# Designing a nanobody against UPF0102 protein KGQ79_01035

The target is UPF0102 protein KGQ79_01035, from Pseudomonadota.

Target sequence: MANSAYPHIAPRGNPIAPARAGKAKRRQAETLGRRAEDEVAALLRGKGYRILAVRLKTGGGEIDIVAADRQCLVFVEVKARPSFSEAAYAVSARQQARLIQSASIALAQNESWARPDIRFDVALVTAGGIQFIENAICIN

Starting nanobody, numbered sequentially: EVQLVESGGGLVQAGGSLRLSCVASGINISLLWMAWYRQPPGNERDWVATILGDYGFYADSVKGRFTVSRDNAKNTLYLQMNSLEPEDTATYYCWDILNRIWGQGTLVTVSS

All structures and effects here are computed by comparing modelled interfaces, not measured.

## CDR3 and the target's C-terminal loop

In the starting binder, our first template, Ser30 of CDR1 touches target Ile139 and Ile97 of CDR3 touches target Ile118. Is Ser30Gly/Ile97Arg predicted to be a poorer binder?

No, it is predicted to bind better and becomes the template. The pose shifts: Gly30 makes no steady contact, Arg97 hydrogen-bonds to target Asn135, and binder Leu32 and Leu52 reach target Ile100, while contacts with target Pro116 and Leu107 are lost. Arginine's long polar side chain may help, but neither mutation is tested alone.

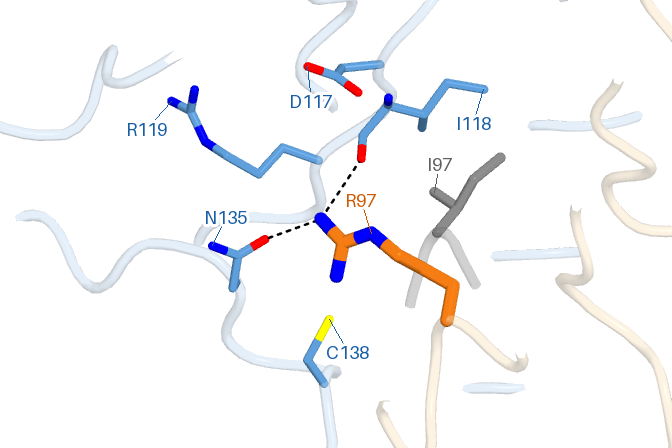
Ile97Arg near target Asp117, Ile118 and Asn135, with the old side chain gray, the new one orange and target residues blue. The close-ups each come from a single predicted structure, whose polar contacts are dashed; only those that persist from model to model count as bonds in the text.

Binder Leu98 now lies against target Ile100 and Ile137 and shares a backbone hydrogen bond with Ile139, while binder Arg100 touches target Cys138. How does Leu98Ala/Arg100Gly affect predicted affinity?

It decreases. Ala98 touches only Ile139, and Gly100 has no lasting partner. Shortening both side chains probably leaves this largely nonpolar patch underfilled.

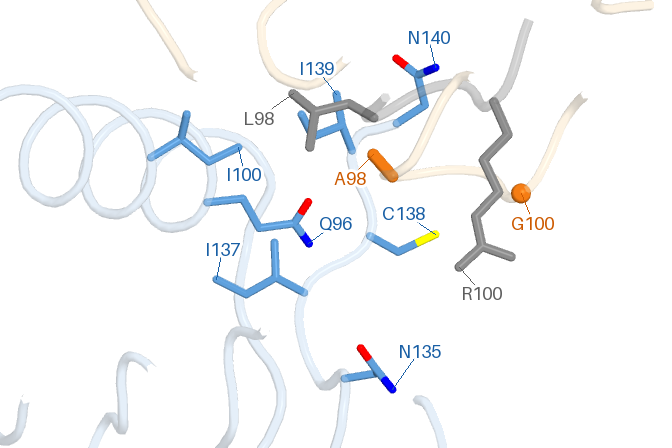
Leu98Ala/Arg100Gly beside target Ile100, Ile137, Cys138 and Ile139.

## CDR2 and the target's helix

Binder Tyr55 of CDR2 lies along target Ser104, Leu107, Ala108 and Glu111, and binder Arg100 meets Cys138. Does Tyr55Met/Arg100Tyr improve or worsen modelled binding?

It worsens it. Tyr100 still meets Cys138, but Met55 gives up Leu107 and Glu111, although binder Phe57 picks up Leu107. A broad ring may cover this helix better than a slim chain.

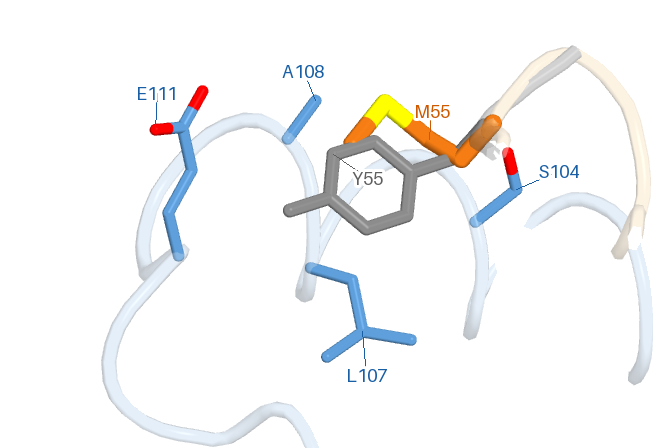
Tyr55Met beside target Ser104, Leu107, Ala108 and Glu111.

Binder Asp54 makes a backbone hydrogen bond to target Ser104, and Leu98 contacts target Ile100, Ile137 and Ile139. Is Asp54Arg/Leu98Phe expected to be better, worse or the same?

Much worse. No reliable pose emerges, so contacts cannot tell us whether the reversed charge or the added bulk matters.

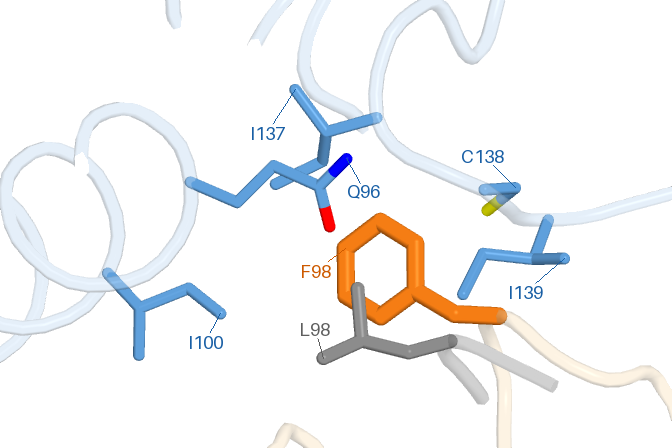
Leu98Phe laid onto the template's pose, near target Ile100, Ile137 and Ile139.

Binder Gly53 grazes target Ile100 and Ser104, Phe57 rests on Ala114 and Ile118, and Leu98 sits by Ile100, Ile137 and Ile139. Is Gly53Val/Phe57Asn/Leu98Tyr predicted to bind less well than the template?

Yes, far less well. The model cannot place it with confidence, and none of the three mutations can be singled out.

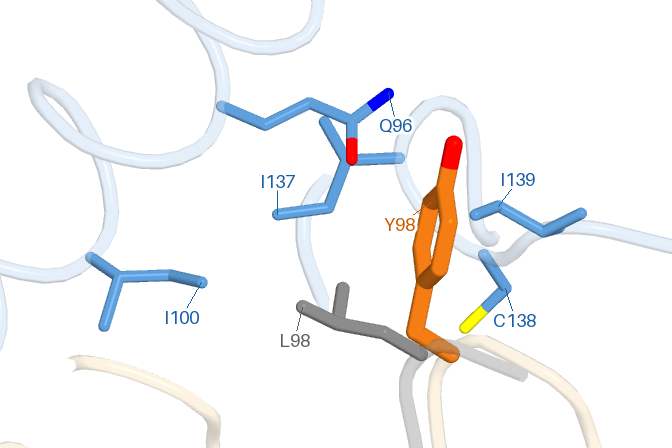
Leu98Tyr laid onto the template's pose, near target Ile100, Ile137 and Ile139.

Binder Trp33 of CDR1 covers target Ile100, Ile118 and Phe120, with Phe57 and Leu98 placed as before. What does Trp33Val/Phe57Asn/Leu98Tyr do to predicted affinity?

It increases it, and this design becomes the template. In a shifted pose, Val33 touches Ile118, Asn57 hydrogen-bonds to the backbone of target Arg115, and Tyr98 lies on Asn135, Cys138 and Ile139. Binder Thr50 gains a hydrogen bond to the target's Pro116 backbone. The previous design shares two of these mutations, so the difference lies in shrinking Trp33, keeping Gly53, or both. The smaller residue may let the binder settle differently.

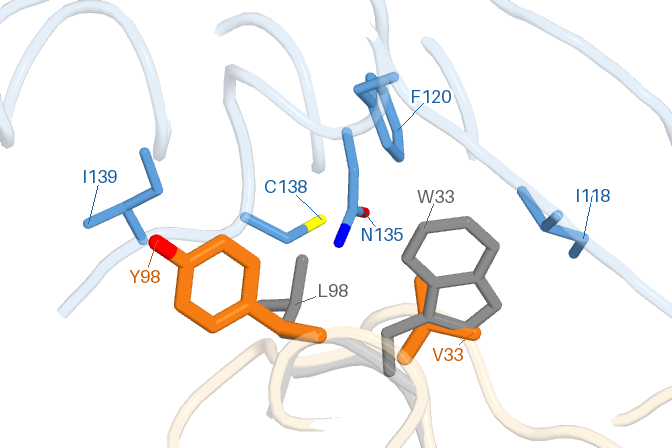
Leu98Tyr and Trp33Val near target Ile118, Phe120, Asn135 and Cys138, with the old binder laid onto the new pose.

## The flanks of the interface

Binder Leu31 of CDR1 touches target Ala97 and Ile100. Binder Arg97 now forms a salt bridge with target Asp117, close to the like-charged Arg119. Does Leu31Trp/Arg97Ile help or hurt predicted binding?

It hurts greatly, leaving no trustworthy pose. Isoleucine cannot form the salt bridge, and tryptophan may crowd the helix; either could be responsible.

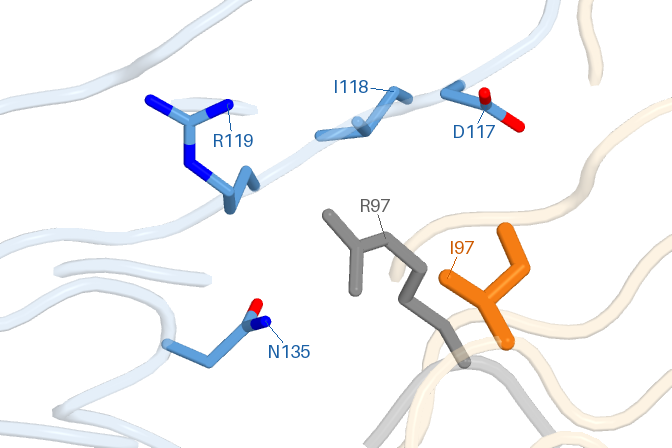
Arg97Ile near target Asp117, Ile118 and Arg119.

Binder Asn57 touches target Ala114 and bonds to the Arg115 backbone, while Leu31 meets Ala97 and Ile100. Is Leu31Trp/Asn57Arg computed to be better, worse or the same?

Far worse, again without a dependable pose. Both designs containing Trp31 fare badly, which suggests limited room there, though each carries a second mutation.

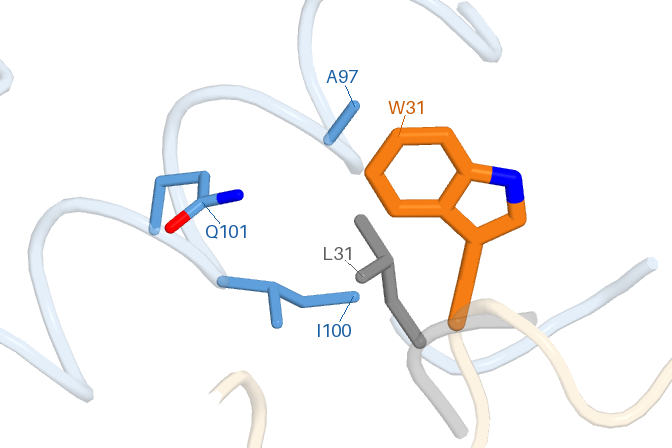
Leu31Trp laid onto the template's pose, near target Ala97, Ile100 and Gln101.

## The hydrophobic centre and its surroundings

Binder Leu52 of CDR2 nestles among target Ile100, Ala103, Ile118 and Phe120, and Asn57 bonds to the Arg115 backbone. Is Leu52Val/Asn57Phe a poorer binder in the model?

Yes. Val52 gains Ser104 and Leu107 but loses Ile100 and Phe120. Phe57 touches Ala114, Arg115 and Ile118 but cannot make asparagine's hydrogen bond. The shorter reach at 52 and the missing bond could both contribute.

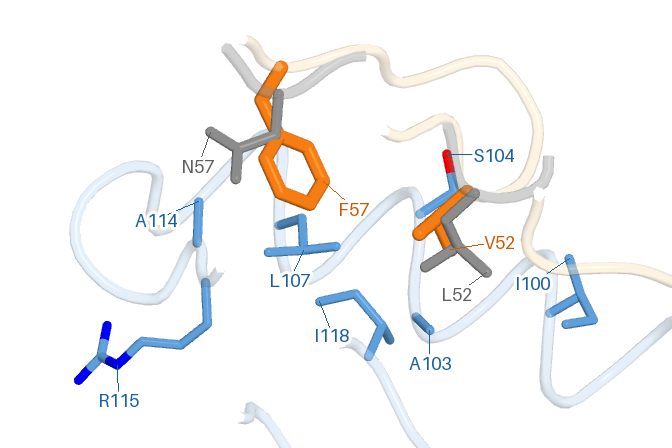
Leu52Val/Asn57Phe among target Ile100, Ala103, Arg115 and Ile118.

With binder Leu52 in that nonpolar cluster and Arg97 paired with target Asp117, how does Leu52Gln/Arg97Lys change expected affinity?

It drops sharply, and no pose is convincing. A polar amide probably suits the cluster poorly, and lysine keeps the charge but lacks arginine's reach and hydrogen-bonding range.

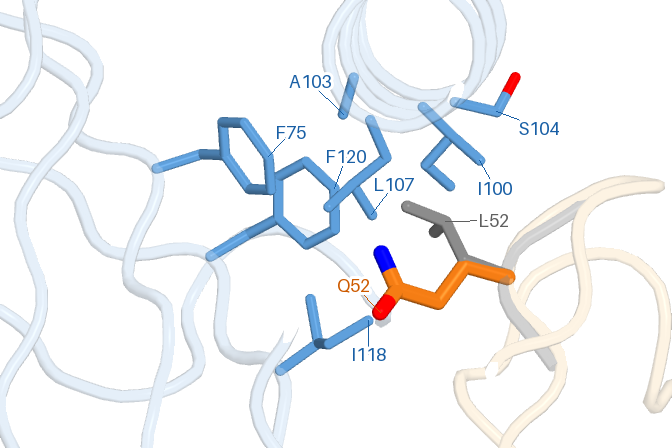
Leu52Gln laid onto the template's pose, near target Ile100, Ala103, Ile118 and Phe120.

In CDR1, binder Ile27 has no steady partner and Leu32 touches target Cys138; Arg97 pairs with Asp117. Does Ile27Ser/Leu32Ser/Arg97Trp strengthen or weaken predicted binding?

It weakens it greatly, with no credible pose. Every replacement of Arg97 fares this way, hinting that it matters, although none is made alone.

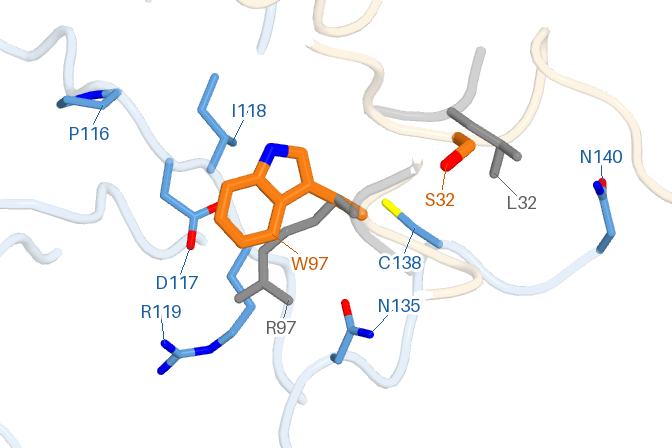
Arg97Trp and Leu32Ser laid onto the template's pose, near target Asp117, Arg119 and Cys138.

Binder Thr50 of CDR2 bonds to the target's Pro116 backbone and touches Ile118, while Tyr98 makes a backbone hydrogen bond to Asn135 and touches Cys138 and Ile139. Is Thr50Leu/Tyr98Trp predicted to be better, worse or the same?

Much worse. Leu50 contacts Asp117 and Ile118, and Trp98 moves onto Phe120 and Ile137. Both hydrogen bonds disappear, as does binder Val33's contact with Ile118, and the new packing apparently cannot compensate.

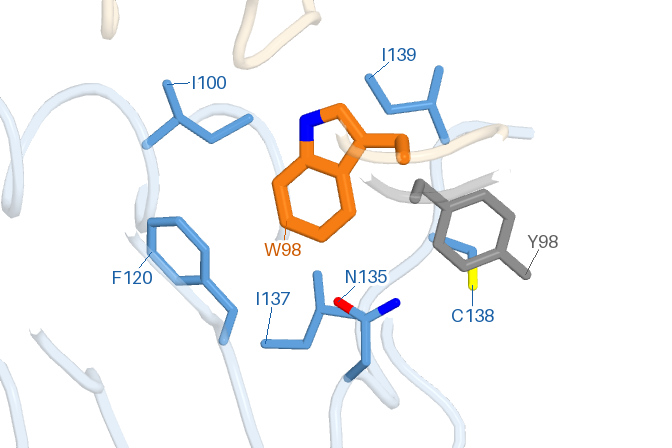
Tyr98Trp near target Phe120, Asn135, Ile137 and Cys138.

Binder Asn28 of CDR1 brushes target Asn140, and Leu52 fills the cluster around Ile100 and Phe120. Is Asn28Asp/Leu52Ala expected to bind more poorly?

Yes, far more poorly. Asp28 only skims Ile139. Ala52 gains a backbone hydrogen bond to Ser104 but keeps only Ile118 of its old neighbours, so an underfilled centre is the likelier cause.

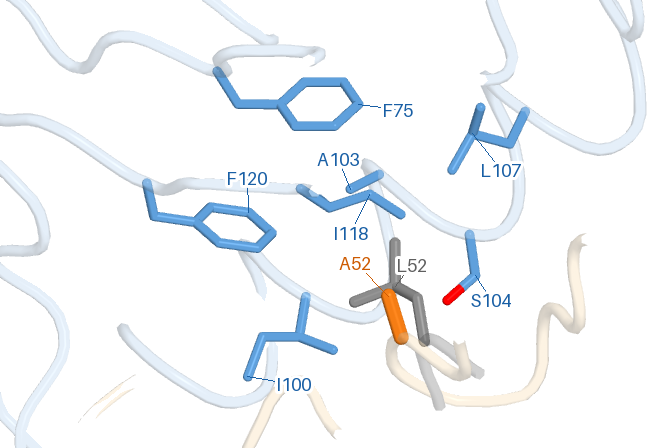
Leu52Ala near target Ile100, Ser104, Ile118 and Phe120.

Binder Leu32 rests on target Cys138, and Leu52 occupies the same cluster. What is the effect of Leu32Met/Leu52Tyr on modelled affinity?

It falls steeply, and the pose becomes uncertain. Tyrosine may be too large for a space that leucine fits, though Met32 could contribute.

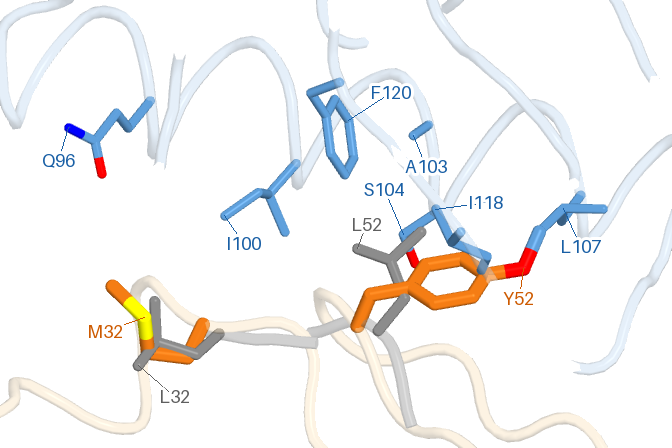
Leu52Tyr and Leu32Met near target Ile100, Ala103, Ile118 and Phe120.

Binder Thr50 bonds to the Pro116 backbone and touches Ile118, while Gly53 only just reaches target Ile100. Does Thr50Trp/Gly53Val improve or worsen predicted binding?

It improves it, giving a new template. Trp50 spans target Leu107 and Ile118 and hydrogen-bonds to the backbone at Arg115 and Pro116. Val53 meets Ile100, Gln101 and Ser104. Binder Leu52 loses Ile118, but Arg97 gains a bond to its backbone. Unlike leucine, tryptophan offers a hydrogen-bond donor along with bulk, which may explain its fit, though the credit cannot be divided. Val53 appeared earlier in a much weaker design, so context seems to matter.

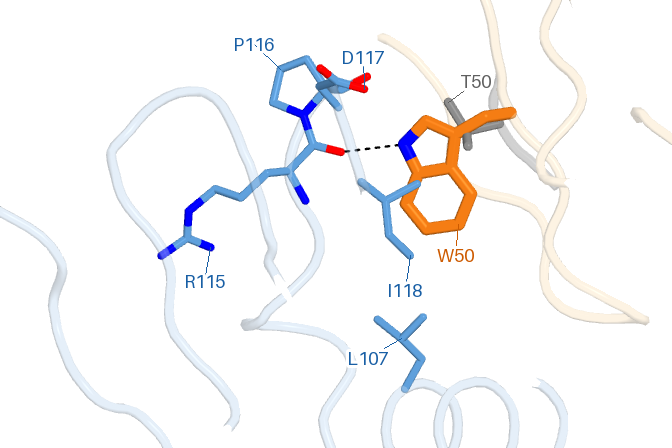
Thr50Trp beside target Leu107, Arg115, Pro116 and Ile118.

## The whole interface

The best design carries Ser30Gly/Trp33Val/Thr50Trp/Gly53Val/Phe57Asn/Ile97Arg/Leu98Tyr. It is predicted to bind far better than the start, with a confidently modelled interface.

Final sequence: EVQLVESGGGLVQAGGSLRLSCVASGINIGLLVMAWYRQPPGNERDWVAWILVDYGNYADSVKGRFTVSRDNAKNTLYLQMNSLEPEDTATYYCWDRYNRIWGQGTLVTVSS

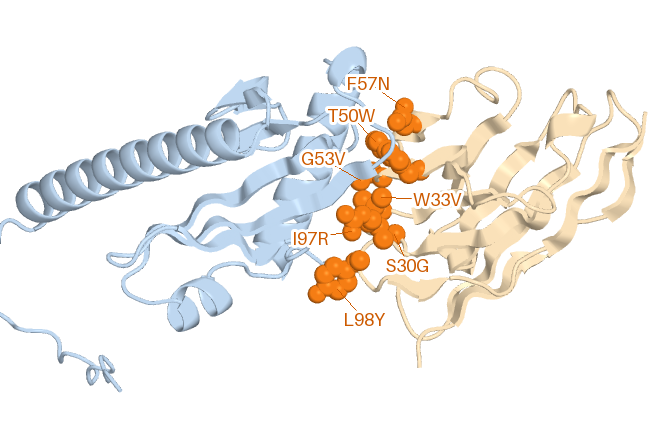
The final complex, with the target pale blue, the binder pale orange and side chains that differ from the start as orange spheres.

What does this target want from a binder?

The predictions favor well-sized nonpolar side chains over target Ile100, Ala103, Leu107, Ile118 and Phe120: leucine at binder positions 31 and 52, valine at 33 and 53, and tryptophan at 50. Binder Tyr55 covers the helix out to Glu111, and Tyr98 lies along the target's C-terminal loop. Polar anchors complete the fit, with Trp50 and Asn57 bonding to exposed backbone around target Arg115, and Arg97 pairing with Asp117.

They disfavor smaller, polar or bulkier residues at binder position 52, tryptophan at 31 or 98, replacing Arg97, and trading hydrogen bonds for packing alone. Because every design combines mutations, each single-position preference remains an inference.